Student: Which surface of the target does this minibinder cover?

Tutor: It covers several strands and adjoining loops of HuvX, a heme utilization protein from Cyanobacteriota. The structures and binding effects here are model predictions, so experiments might show something different.

Student: The target sequence is: MTTTLKEFLEGCETLGTLRLIVTSSAAVLEARGKIEKLFYAELPKGKYANMHTEGFEFHLNMDRIIQVKFETGEAKRGNFTTYAIRFLDDKHEPALSLFLQWGKPGEYEPGQVESWETLKEKYGELWEPLPAEI

The 66-residue binder starts as: SSVVVVVFPDDEPVSRSELKRRIKWIKRLMDFLKDLYDDSDSPEEIKRYKKAMKKTLKKYEEKLNQ

Predicted structure:
Amino acid sequence: MTTTLKEFLEGCETLGTLRLIVTSSAAVLEARGKIEKLFYAELPKGKYANMHTEGFEFHLNMDRIIQVKFETGEAKRGNFTTYAIRFLDDKHEPALSLFLQWGKPGEYEPGQVESWETLKEKYGELWEPLPAEI
Amino acid sequence: SSVVVVVFPDDEPVSRSELKRRIKWIKRLMDFLKDLYDDSDSPEEIKRYKKAMKKTLKKYEEKLNQ
Repeated sequence: MTTTLKEFLEGCETLGTLRLIVTSSAAVLEARGKIEKLFYAELPKGKYANMHTEGFEFHLNMDRIIQVKFETGEAKRGNFTTYAIRFLDDKHEPALSLFLQWGKPGEYEPGQVESWETLKEKYGELWEPLPAEI
Repeated sequence: SSVVVVVFPDDEPVSRSELKRRIKWIKRLMDFLKDLYDDSDSPEEIKRYKKAMKKTLKKYEEKLNQ
């Protein structure tokens, strides 16, 4: 099943506390928060999904994301699974990554992993967003 | 042309606290628009987007003052 990034991101509100990672060629920024209270704007560079929190502002150019990937991994120095959603740009590099935020190693919020699994089952492990509309 | 620039997912009616939130966030979005602008961008296109945001902002400010 495929959808827009708008609808998908609104579904990500079910994921609870996340570590949001934004990367560039020279930097990595990590923020802790939830996807919530999104609003949308058409700006000259594209259609943006936007969120303001106490600690950061989030502005995602939805027109620059060509694929969404669900990914599991093993935490370094730990014996537990990590759960991620990667938003890939036109070079197939992750422009934004969402990780489920654990408390103690391997301890996720109640229902958090199930929400991640539900989204993965609904949309698929790798999928392409429909053109953005706001 | 007619461009819908800012969209909030919402149910009607909109509370006073939500109006204040939207006003604040549109103003911050206008600041973000300034950060996006560079020499390659059309000044006329930027003015159209800014004008549309100001129109939406004015609409919410008027509702707040009712």

What does the substitution V5→K do in the binder's first strand?

Tutor: V5 forms a backbone hydrogen bond with target E42. The variant is predicted to bind better and becomes the reference, the best design so far, on which new variants are built. K5 keeps that bond without adding contacts, so its own interactions don't explain the gain.

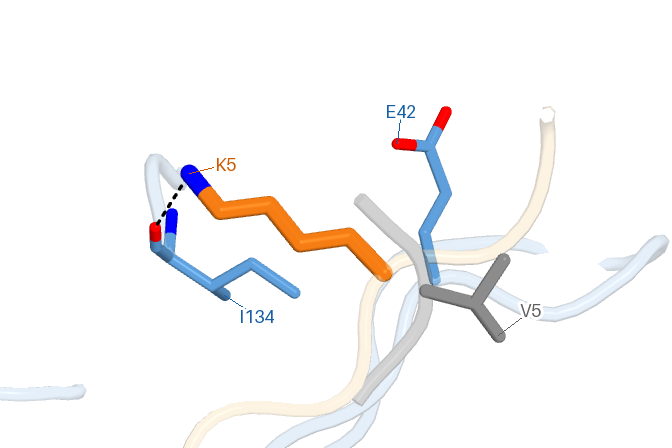
V5→K beside target E42 and I134, with the old side chain gray, the new one orange and target residues blue. Only one of the repeated predictions is pictured each time, with dashes for its possible hydrogen bonds; the text goes by what most predictions agree on, which may be fewer bonds.

Student: What about F8→Y, P9→I and D39→N?

Tutor: In the binder's loops, F8 rests on target F39, P9 on target Y40, and D39 has no steady partner. Predicted binding is far worse, so the reference stays. The variant has no reliable placement, and no single substitution can be blamed.

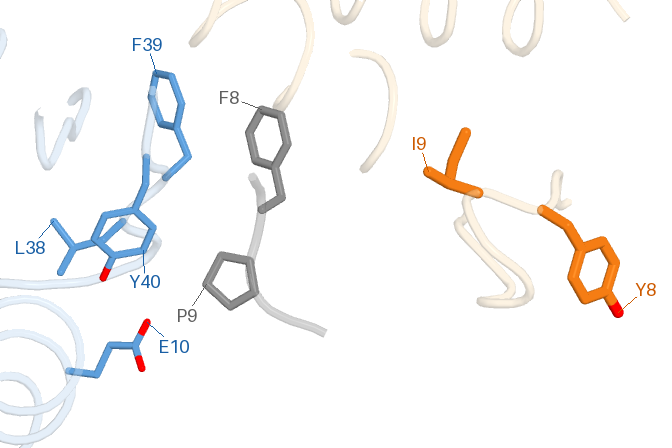
P9→I and F8→Y overlaid on the earlier pose, near target L38, F39 and Y40.

Student: And W25→L with Y37→M?

Tutor: W25, in the binder's first helix, touches target K37, F39 and H52, while loop residue Y37 makes no lasting contact. This pair is predicted to bind better and is kept. L25 still meets F39 and H52, and M37 reaches target P44 and K45. Either the smaller side chain or the added loop contact could help.

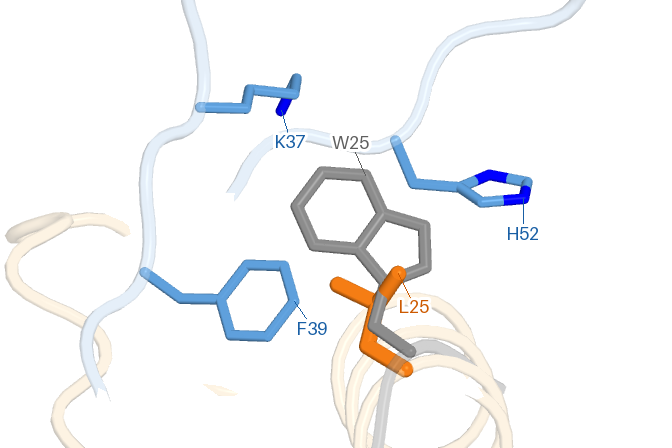
W25→L with target K37, F39 and H52.

Student: How do V7→K, P9→Y and F32→Q fare?

Tutor: V7 pairs its backbone with target Y40 and touches I134. P9 also meets Y40, and F32, in the first helix, lies against target L43, Y48 and H59. The variant is predicted to bind much worse and is dropped. No dependable pose emerges, though a polar glutamine may suit that largely hydrophobic patch poorly.

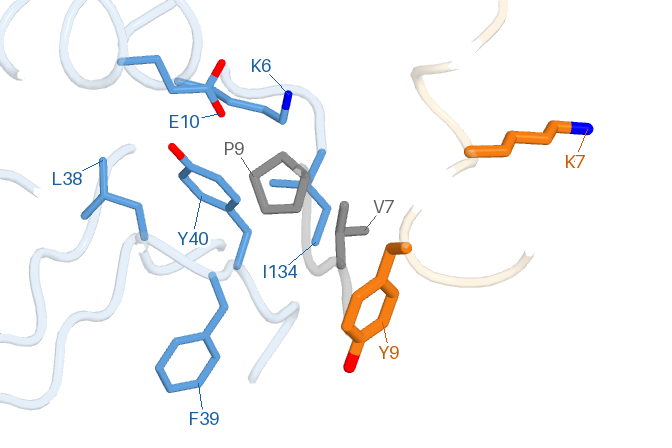
P9→Y and V7→K superimposed on the earlier pose, near target F39, Y40 and I134.

Student: What happens with L25→F, L36→Y and E45→Y?

Tutor: L25 contacts target F39 and H52, L36 target L43, K45 and Y48, and E45, in the second helix, target P44. Binding is predicted to be far worse, so none is retained. Three larger aromatic side chains might crowd the interface, but without a trustworthy pose that is a guess.

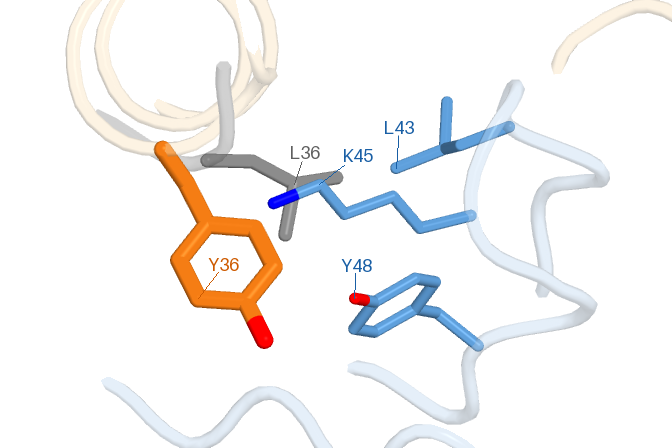
L36→Y with target L43, K45 and Y48.

Student: And F8→L alone?

Tutor: The ring of F8 sits against target F39. With leucine, the binder is predicted to bind far worse, so F8 stays. The variant cannot be placed with confidence. Since leucine is also hydrophobic, the ring's size or flat shape probably matters.

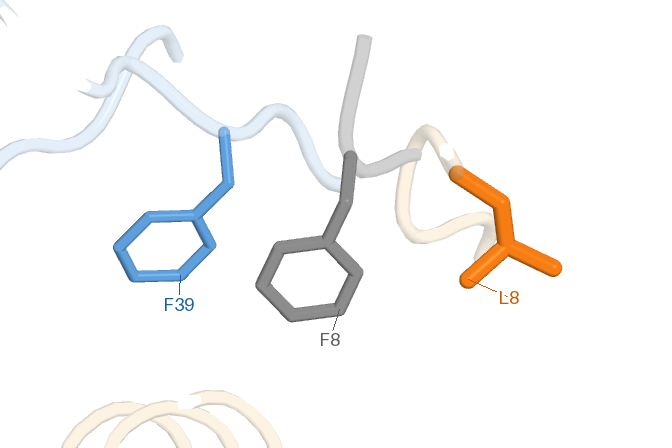
F8→L laid over the earlier pose, beside target F39.

Student: What of E45→D, A52→S and K59→E?

Tutor: All lie in the second helix, and only E45 touches the target, at P44. The variant is predicted to bind better and takes over as the reference. The shorter D45 loses that contact, S52 and E59 make none, and binder V4 now meets target L43. These shifts offer no clear explanation.

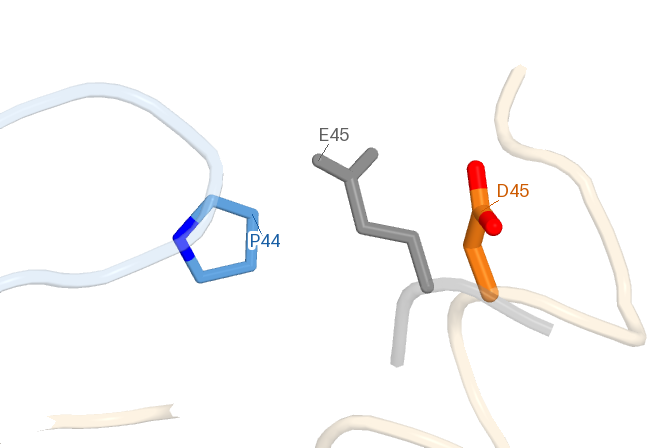
E45→D beside target P44.

Student: What does K5→L do?

Tutor: In this reference, K5 pairs with the backbone of target E42 and also leans on I134. Leucine is predicted to bind much worse and is discarded, with no reliable pose. Hydrophobicity alone is an unlikely cause, because the original valine supports the strand pairing.

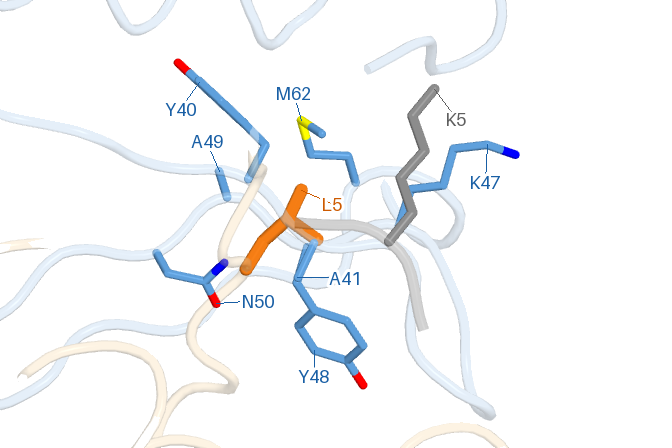
K5→L overlaid on the earlier pose, with target residues including Y40, A41 and Y48.

Student: And I46→K?

Tutor: I46, in the second helix, has no stable contact with the target. The prediction is better binding, so lysine carries forward. K46 has no partner either. A charged side chain may suit a solvent-facing position, but the contacts don't account for the result.

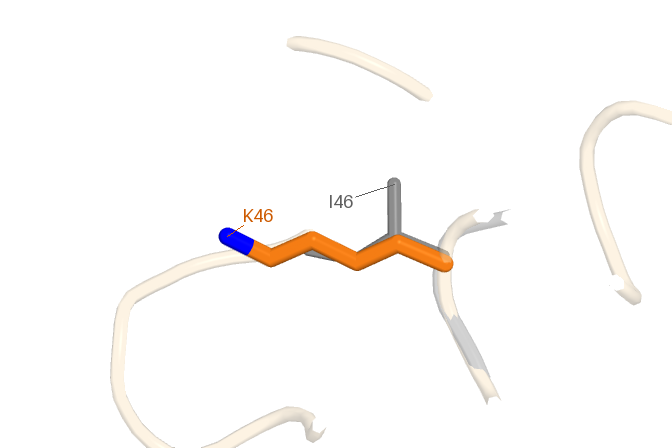
I46→K, with no target residue close enough to draw.

Student: How about F32→I with D41→N?

Tutor: F32 covers target L43, Y48 and H59, and loop residue D41 forms a salt bridge with target K45. The pair is predicted to bind far worse, leaving the reference unchanged. I32 reaches only H59, and N41 loses the bridge and just grazes target P44. Either loss could be responsible.

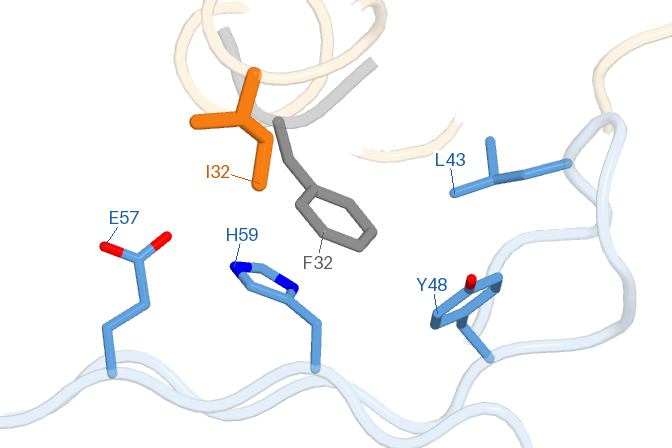
F32→I with target L43, Y48, E57 and H59.

Student: What comes of R21→Y, D41→I and R48→E?

Tutor: R21, in the first helix, brushes target K37, D41 has its bridge to K45, and R48, in the second helix, has no steady partner. Together they are predicted to bind better, and all are kept. Y21 lightly touches target K37 and H52, while E48 remains unengaged. I41 lies against target P44 and K45, and binder D38 now bridges to K45. The loop may benefit from gaining nonpolar contact while retaining a charge pair, though no substitution is isolated.

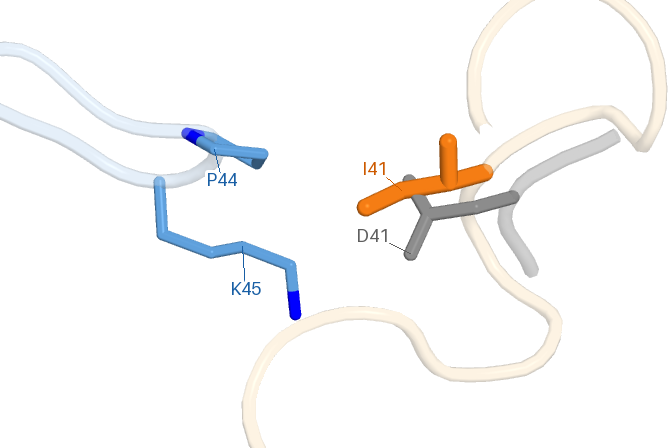
D41→I with target P44 and K45.

Student: And K5→Y, L29→F and F32→V?

Tutor: Besides its earlier contacts, K5 now hydrogen bonds to the backbone of target I134. L29, in the first helix, touches target F39 and A41, and F32 still covers target L43, Y48 and H59. Far worse binding is predicted, and the variant is set aside. Its placement is uncertain, though valine is plausibly too small to replace the ring.

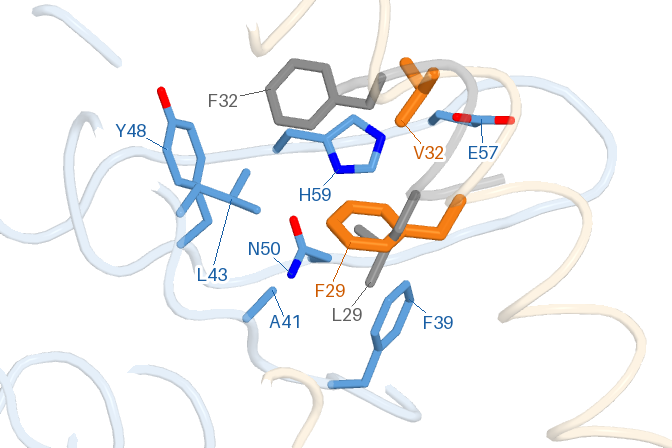
L29→F and F32→V near target F39, A41, L43, Y48 and H59.

Student: What does K50→I change?

Tutor: K50, in the second helix, makes no persistent target contact. Predicted binding is about the same, so the reference stands. Some contacts shift around target P44 and K45, but I50 has none, which may be why it matters little.

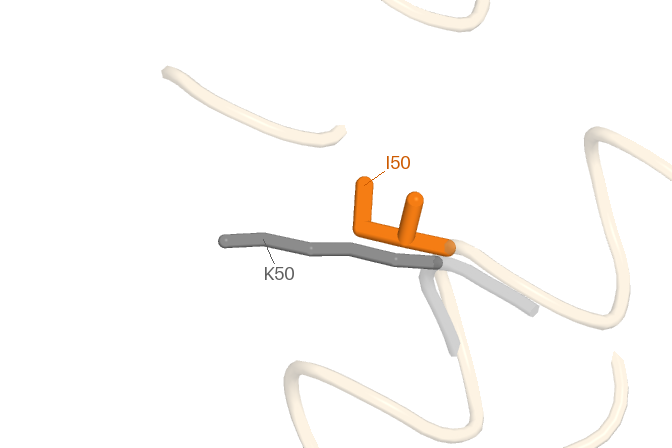
K50→I, with no target residue within drawing range.

Student: And V3→K with D10→N?

Tutor: Both are in loops, where V3 skims target E42 and D10 has no regular partner. The variant is predicted to bind about as well and is not adopted. K3 still only skims E42 and N10 stays free, suggesting that both positions are peripheral.

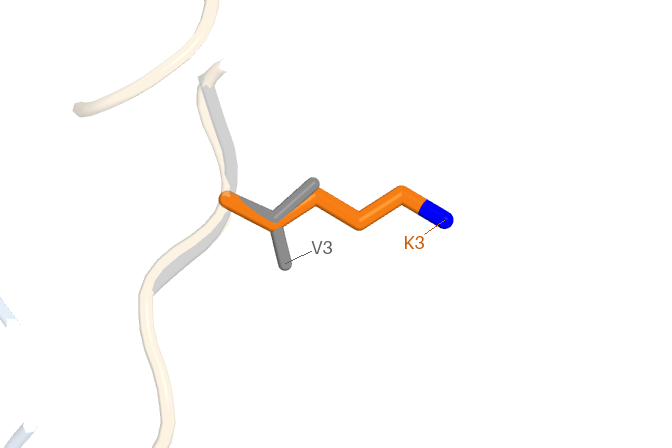
V3→K, with no target residue near enough to show.

Student: How do K5→N, L25→N and D38→Q turn out?

Tutor: K5 holds target E42 and I134, L25 meets target F39 and H52, and D38 pairs with target K45. This combination is predicted to bind much worse and is dropped. N5 keeps the backbone bond but loses I134, and the neutral Q38 loses the salt bridge. N25 retains both neighbours and adds a hydrogen bond to H52, while binder L36 leaves target L43 and Y48. The losses apparently outweigh the gains.

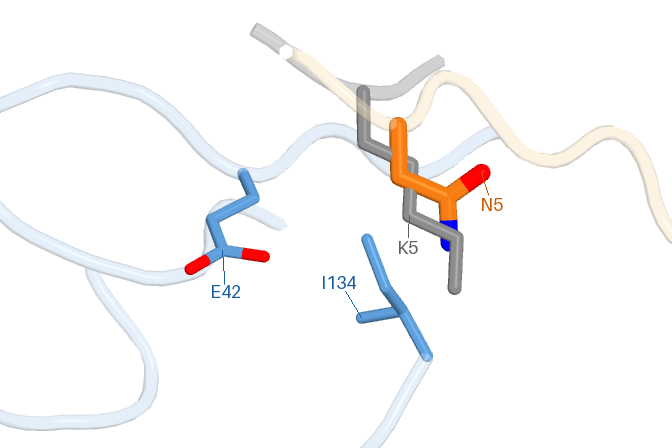
K5→N with target E42 and I134.

Student: What about L29→F by itself?

Tutor: L29 sits against target F39 and A41. Phenylalanine is predicted to bind far worse, so leucine remains. F29 keeps those contacts and adds target L43, N50 and H59, but binder K5 no longer rests on target I134, nor binder I41 on target K45. The larger ring may disturb the fit elsewhere, so more contacts need not mean better predicted binding.

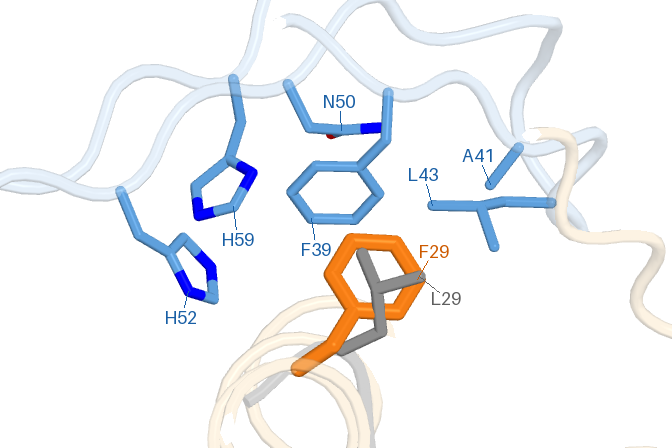
L29→F among target F39, A41, L43, N50, H52 and H59.

Student: Which design is best overall?

Tutor: The current reference, which is predicted to bind far better than the start and has a confidently modelled interface. It carries V5→K, R21→Y, W25→L, Y37→M, D41→I, E45→D, I46→K, R48→E, A52→S and K59→E.

Its sequence is: SSVVKVVFPDDEPVSRSELKYRIKLIKRLMDFLKDLMDDSISPEDKKEYKKSMKKTLKEYEEKLNQ

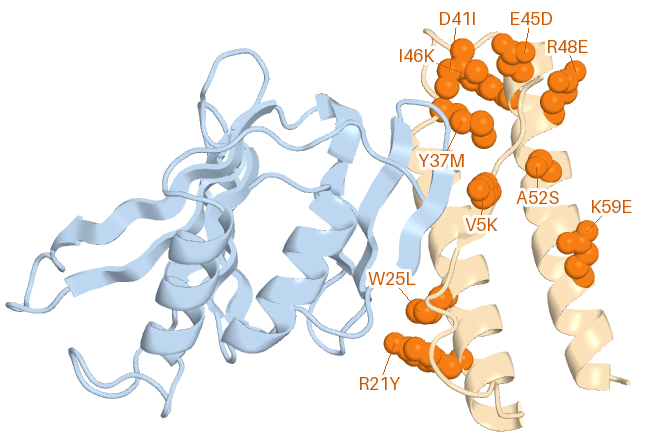
The final complex, with the target pale blue, the binder pale orange and side chains that differ from the start as orange spheres.

Student: So what does this target want from a binder?

Tutor: The predictions favor a strand whose positions 5 and 7 pair with the backbone of target E42 and Y40, with lysine at 5 reaching target I134, followed by phenylalanine at 8 against target F39. Along the first helix, they favor leucines at 25 and 29 around F39, phenylalanine at 32 over target L43, Y48 and H59, and leucine at 36 beside it. Binder R28 and D38 supply opposite charges for target E57 and K45, and a nonpolar I41 in the binder meets target P44.

Among these positions, the evidence is cleanest at 5, 8 and 29, where single substitutions argue against leucine at 5 or 8 and phenylalanine at 29. Replacing the ring at 32 also looks best avoided, although every such variant carries other substitutions too.